Client: The target is the pyocin immunity protein from Pseudomonas: MNSAELEVYLRSLGRGYDELVEEGVVEKSRFIEVYPGALTLYISIEAGFDLAFVSETKEFEAIFLTLRKLVTEEPIFIGTLPEPYGFCRNRDEVHRAFGVPRRSKEAFRMPDPLGKVGGWDAYELEGERHRDIEIVFKYDVNLNVTCLAFSLKRNNT

The starting minibinder is: MEIFEKLKNYSEEEVMEALELFFRHEGIPGGNFEIIAKAYQKFKDNELSIEEMLEEILEVYEELR

Predicted structure:
């Protein structure tokens, strides 16, 4: 995957699945529903590269890039990330590249199967085309980046 | 025992919804669906251990549903 391909998905956040299929952004695919009545439906574009849709509305709500395993047998993305995301392997490098996060969480314990995790940092994407998009860098206990998540920013309040 | 009493007010689907909302509210590391899928498998196998966090999980769920 290259930056042009990622940009297509970033611009598509907030749009409906049927609209995206009609425009050829997403191929018609079987959704992954991980439990009956799941709140979120997924499409895997390639290993570690997943799109998330709101189950009730089919709105495209998030993009996940899994860079390191947190659970056994989790597929990982091995493609090339565009700059600057590809240069950020740990929290220090993220802070160096993006500065003070808009929102963050320090290391904490999550329920099974995650257990202890290293928290996360959230930033607004820069640029005219991305002003409504938030990126979250998620960390393991050693503060290595494990996942990137892109989604529309929540409204104030 | 206390956990059994709290859980009997919730269906299996509601428990998984609560976990998913809690993961999303706190920011989920890793691939979102694999983590939830593994939690669901543990839930079905009666191996999911959330007792020490159950009150926090249910509080988030009740606020957001």
């Amino acid at each position: 995957m290259n930056s042009a391909e990622l940009e297509v998905y970033l611009r598509s956040l907030g749009r409906g699945y049927d609209e995206l299929v009609e425009e050829g952004v997403v191929e018609k695919s079987r959704f992954i529903e991980v439990y009956p009545g799941a709140l979120t439906l997924y499409i895997s574009i390639e290993a570690g590269f997943d799109l998330a849709f709101v189950s009730e509305t089919k709105e495209f709500e998030a993009i996940f890039l899994t860079l390191r395993k947190l659970v056994t047998e989790e597929p990982i993305f091995i493609g090339t990330l565009p700059e600057p995301y590809g240069f950020c392997r740990n929290r220090d490098e993220v802070h160096r590249a993006f500065g003070v996060p808009r929102r963050s969480k320090e290391a904490f314990r999550m329920p099974d199967p995650l257990g202890k995790v290293g928290g996360w940092d959230a930033y607004e994407l820069e640029g005219e085309r991305h002003r409504d998009i938030e990126i979250v860098f998620k960390y393991d206990v050693n503060l290595n980046v494990t996942c990137l998540a892109f989604s529309l920013k929540r409204n104030n309040t | 025992m206390e956990i059994f009493e709290k859980l009997k007010n919730y269906s299996e689907e509601e428990v998984m919804e609560a976990l998913e909302l809690f993961f999303r509210h706190e920011g989920i590391p890793g691939g979102n669906f694999e983590i939830i899928a593994k939690a669901y498998q543990k839930f079905k196998d009666n191996e999911l251990s959330i007792e020490e966090m159950l009150e926090e999980i249910l509080e988030v769920y009740e606020e957001l549903r």

Consultant: All structures and binding effects here are computed predictions, with no experimental measurements behind them.

Client: If the L48V mutant were built, would it beat the starting binder, our baseline?

Consultant: Probably not; it is predicted to fall far short. The binder's loop residue Leu48 rests against target Asp112. Valine may be too short to reach, though that hardly explains why the mutant finds no reliable binding position.

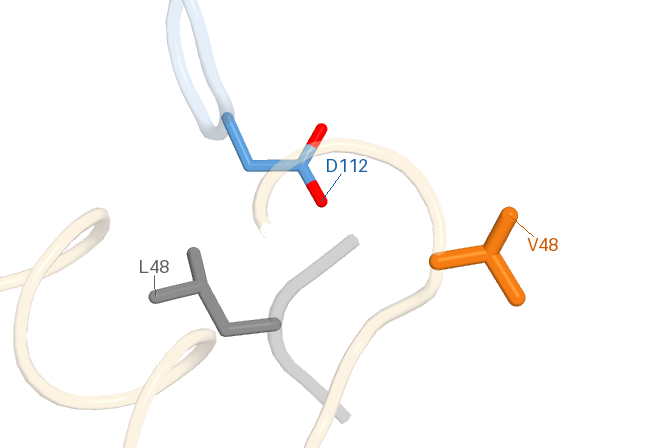
L48V overlaid on the baseline pose near target Asp112, with the old side chain gray, the new one orange and target residues blue. Throughout, dashed lines are the polar contacts of just the one model drawn; some don't hold up in repeat predictions, and the text doesn't count them.

Client: How would a binder carrying K38A/I57F fare?

Consultant: Likely worse than the baseline. Lys38, in binder helix 3, lies against target Val71 and Pro113, whereas alanine only grazes Val71. In helix 4, phenylalanine loses Ile57's contact with target Pro111. Either loss could outweigh the contacts gained elsewhere.

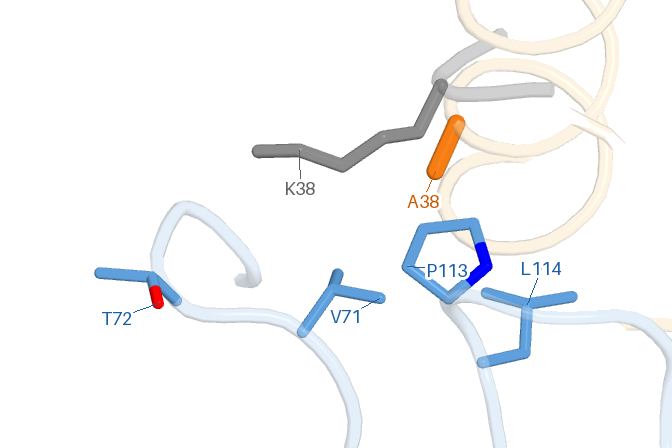
K38A beside target Val71, Thr72, Pro113 and Leu114.

Client: Does E20M/N32W cost us any binding?

Consultant: Yes, a great deal is predicted to go, and the docking becomes uncertain. Glu20, in binder helix 2, hydrogen-bonds to target Tyr35, Thr40 and the backbone of Leu39 and Thr40, a network methionine cannot reproduce. Tryptophan might also crowd target Phe64, which the binder's Asn32 touches.

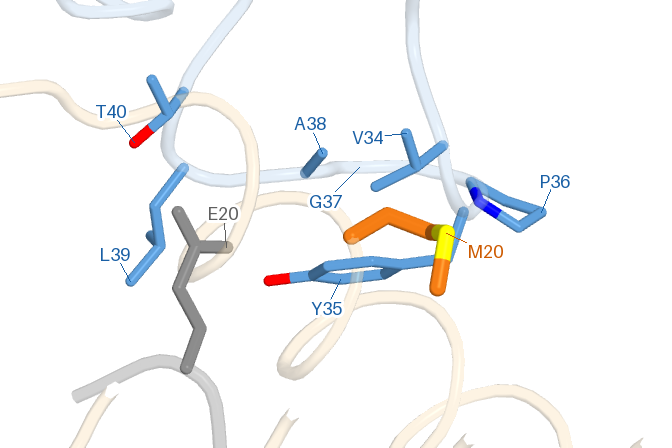
E20M overlaid on the baseline pose along target Val34 through Thr40.

Client: Does F23L/I36V bind less well than the baseline?

Consultant: Yes, far less well in the prediction, with no dependable placement. Binder Phe23 meets target Met110, Pro111 and Leu114, while Ile36 meets target Val34 and Tyr35. Both replacements are smaller and may underfill these hydrophobic patches.

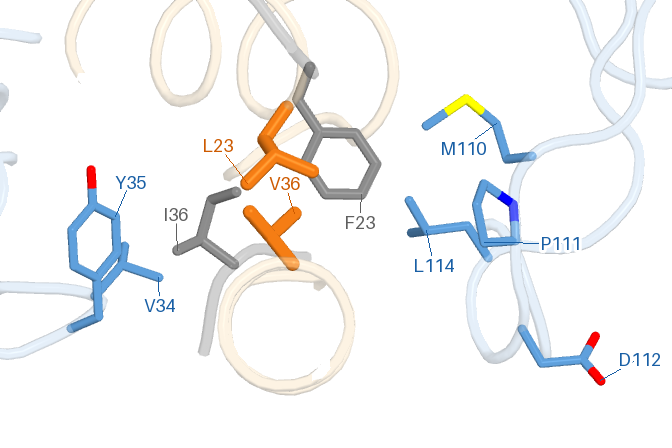
F23L/I36V near target Val34, Tyr35, Met110, Pro111 and Leu114.

Client: Would E17Q beat the baseline?

Consultant: Most likely, yes, and by a wide margin. Glu17, in binder helix 2, touches only target Leu39. Glutamine keeps that, adds target Tyr35 and hydrogen-bonds to the backbone of Gly37, plausibly because its amide can donate a hydrogen bond where glutamate cannot. Elsewhere, binder Lys42 gains a salt bridge with target Asp112. This mutant becomes the baseline.

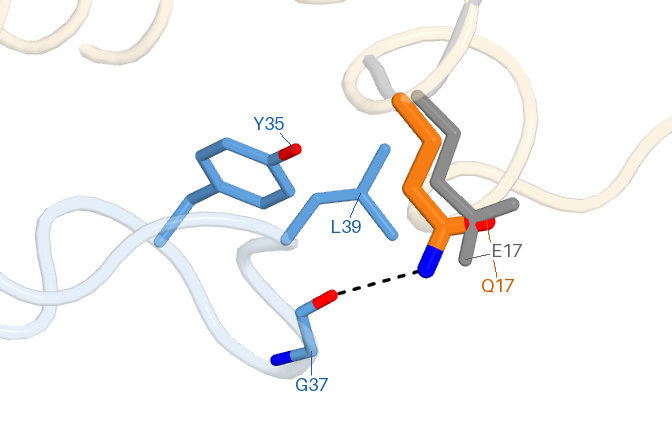
E17Q beside target Tyr35, Gly37 and Leu39.

Client: How would the binder fare with R24K?

Consultant: Likely on par with the baseline. Lysine preserves the salt bridge from binder helix 2 to target Glu61 and adds a hydrogen bond to Thr40. With no clear gain, Arg24 stays.

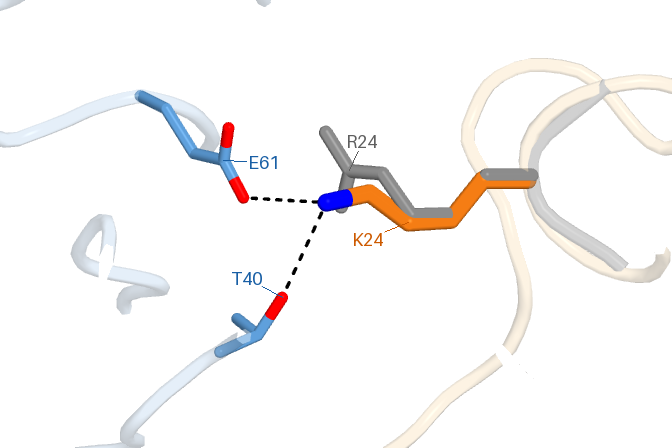
R24K beside target Thr40 and Glu61.

Client: Is there a binding cost to M16Q/L19I?

Consultant: Yes, a large predicted one. In binder helix 2, glutamine still touches target Tyr35 as Met16 does, but isoleucine loses Leu19's contact with target Pro111. The binder shifts and sheds other contacts. Either the added polarity or the altered branching could be responsible.

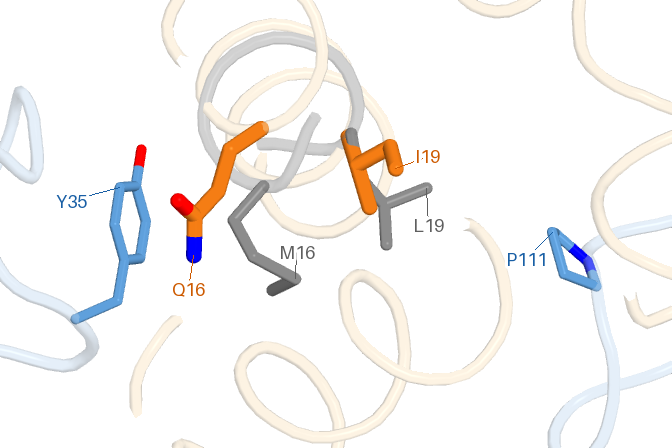
M16Q/L19I with target Tyr35 and Pro111.

Client: Does I28P/E56Q bind less well?

Consultant: No, it is predicted to bind better. Ile28, in the loop after binder helix 2, only brushes target Lys138. Proline nestles against target Trp120 and makes a backbone hydrogen bond to Lys138, while binder Pro29 gains target Ser151. The ring may stiffen the loop helpfully. Position 56, in helix 4, has no lasting target contact either way, but its contribution cannot be separated. Both swaps join the baseline.

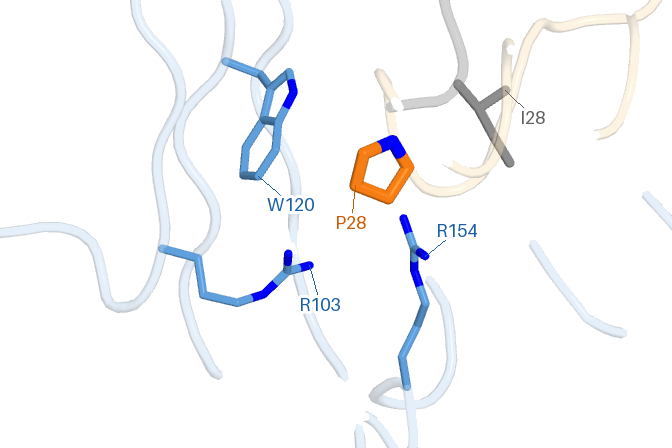
I28P, with the old binder overlaid on the new pose, near target Arg103, Trp120 and Arg154.

Client: Would an L21E mutant outdo this baseline?

Consultant: Probably not; it should fall far short, and its position on the target is unresolved. Leu21, in binder helix 2, lies against target Leu39, and a charged carboxylate presumably suits that greasy neighbor poorly.

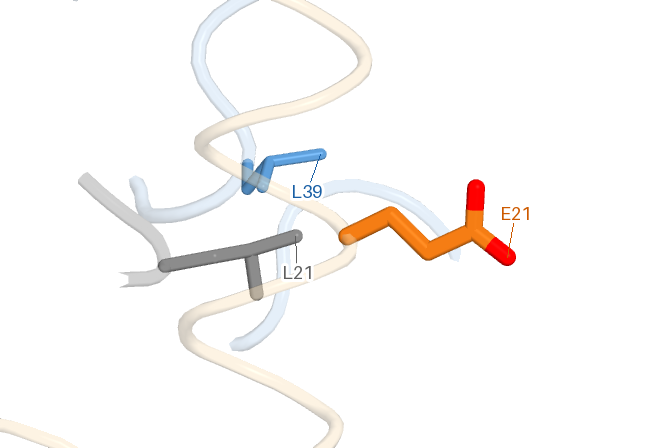
L21E overlaid on the baseline pose beside target Leu39.

Client: How would R24K fare on the current baseline?

Consultant: Likely far worse, with no trustworthy docking. Here binder Arg24 both pairs with target Glu61 and hydrogen-bonds to Thr40. Lysine manages both before I28P/E56Q is added, so the contacts don't explain the drop. A swap's tolerance can apparently depend on the rest of the binder.

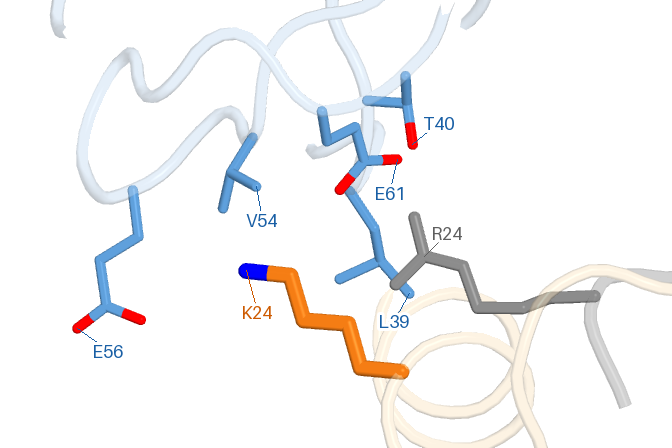
R24K overlaid on the baseline pose near target Leu39, Thr40 and Glu61.

Client: Does E26A cost anything?

Consultant: Yes, predicted binding falls sharply and no convincing arrangement emerges. Glu26, ending binder helix 2, forms a salt bridge with target Lys105, touches Phe108 and Met110, and bonds through its backbone to Trp120. Alanine lacks the charge and reach that probably secure this end.

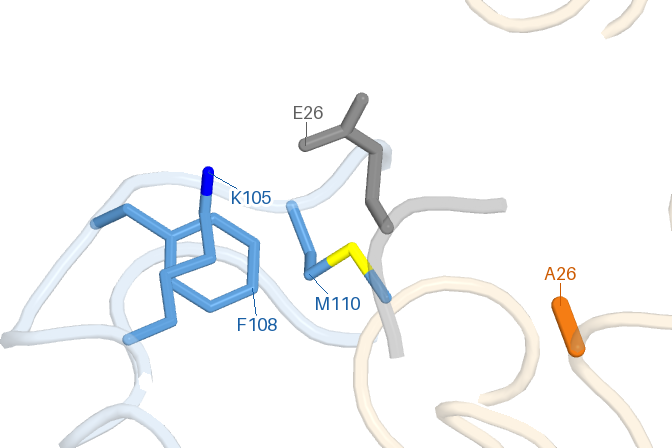
E26A overlaid on the baseline pose beside target Lys105, Phe108 and Met110.

Client: Is G27T/G31A a weaker binder than the baseline?

Consultant: Yes, it is expected to be much weaker, and cannot be placed reliably. The binder's loop glycines make backbone hydrogen bonds, Gly27 to target Lys138 and Gly31 to target Tyr42. A side chain at either might crowd the interface or disfavor the loop's shape.

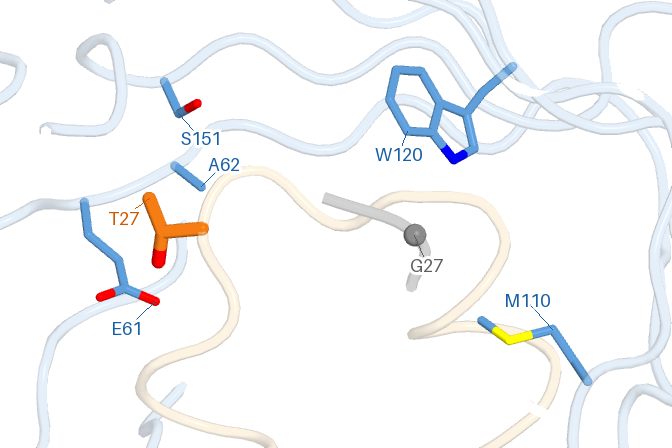
G27T overlaid on the baseline pose near target Glu61, Ala62, Met110, Trp120 and Ser151.

Client: Would F23I/I50S come out ahead?

Consultant: Probably not; the prediction puts it far behind. At binder position 23, isoleucine keeps target Met110 but loses Pro111 and Leu114, suggesting that the ring's breadth matters. Serine also gives up loop residue Ile50's faint contact with target Pro111 and Asp112, so the blame may be shared.

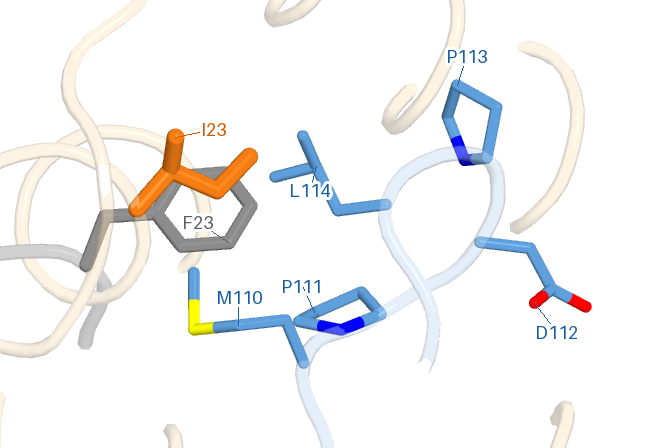
F23I beside target Met110 through Leu114.

Client: How would the binder do with G27A/E34L?

Consultant: Likely much worse. Binder Ala27 retains the backbone bond to target Lys138. Glu34, in helix 3, lies against target Glu74 and Pro75, but leucine instead meets target Ile32, Val34, Tyr42 and Asp50, the patch binder Phe33 covers in the baseline. The binder shifts, and its Gln17 loses the bond to target Gly37. Leucine may draw the helix out of place, though alanine could contribute.

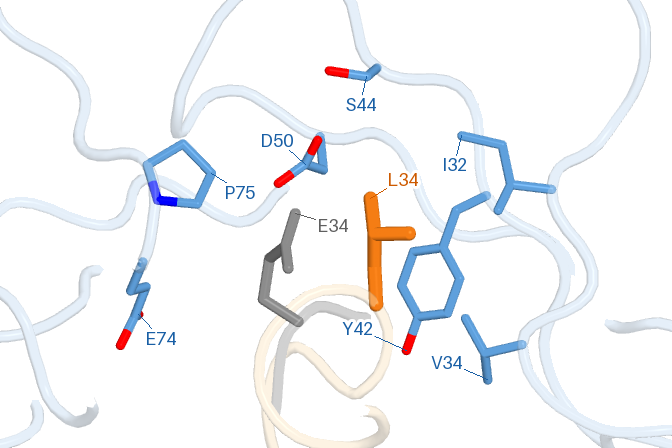
E34L near target Ile32, Val34, Tyr42, Asp50, Glu74 and Pro75.

Client: Do we lose binding with N32Q?

Consultant: Yes, heavily, according to the prediction. Like the binder's Asn32, glutamine touches target Phe64 and hydrogen-bonds to Thr66, and it even adds Cys147. But binder Pro28 loses its bond to target Lys138, and binder Met53 loses target Arg109. The extra length may displace the loop.

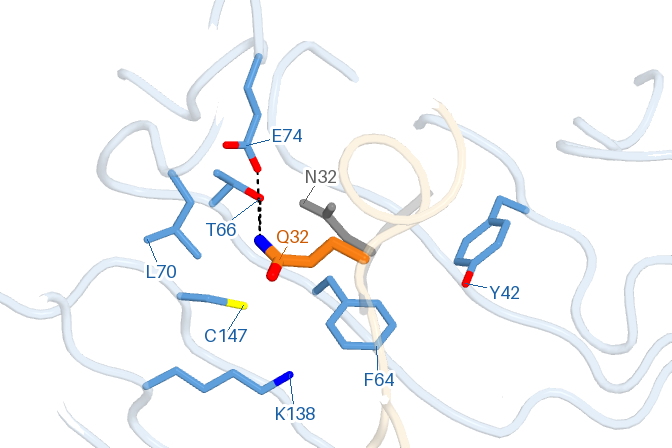
N32Q near target Phe64, Thr66, Lys138 and Cys147.

Client: Does F23M/Y40D bind less well?

Consultant: Yes, it is predicted to bind far less well, with no settled position. Methionine replaces binder Phe23's ring against target Met110, Pro111 and Leu114 with a flexible chain. Aspartate puts a charge where Tyr40, in binder helix 3, meets target Tyr35 and Pro36. Losing either ring could be costly.

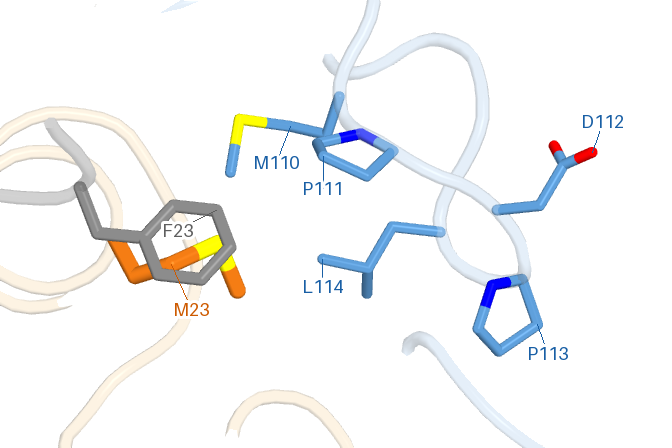
F23M beside target Met110 through Leu114.

Client: Which design is best overall?

Consultant: The one carrying E17Q/I28P/E56Q, predicted to bind far better than the start, with a confidently modelled interface: MEIFEKLKNYSEEEVMQALELFFRHEGPPGGNFEIIAKAYQKFKDNELSIEEMLEQILEVYEELR

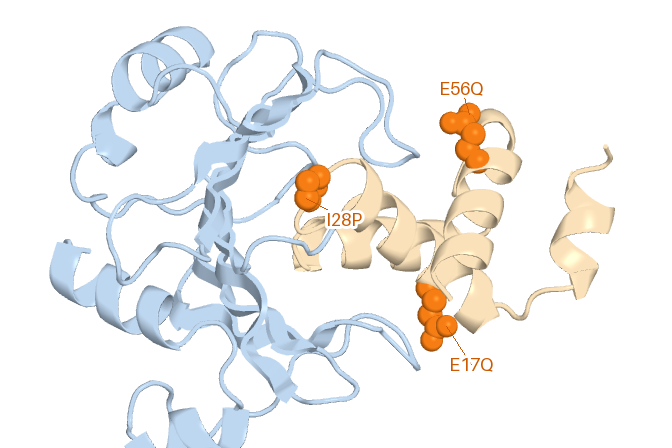
The final complex, with the target pale blue, the binder pale orange and the side chains that differ from the start as orange spheres.

Client: What does this target want from a binder?

Consultant: The predictions favor hydrophobic cover for two target loops. Around target Val34 to Leu39, that comes from binder Met16, Leu21, Phe33, Ile36 and Tyr40. Around target Met110 to Leu114, it comes from binder Leu19, Phe23 and Ile57, with Leu48 and Lys38 alongside.

They also favor well-placed polar groups on the binder: the Gln17 amide for target Gly37, the Glu20 carboxylate for target Tyr35 and Thr40, Arg24 for target Glu61, and Glu26 for target Lys105. The binder loop over the target's strands does best with Gly27, Pro28, Gly31 and the short amide of Asn32.

They argue against placing charge at binder position 21, removing it at 26, shortening 48 or lengthening 32. Replacing Phe23 or the loop glycines also looks risky, though those swaps, like many here, appear only in pairs. Even a conservative swap such as R24K needs checking on each new baseline.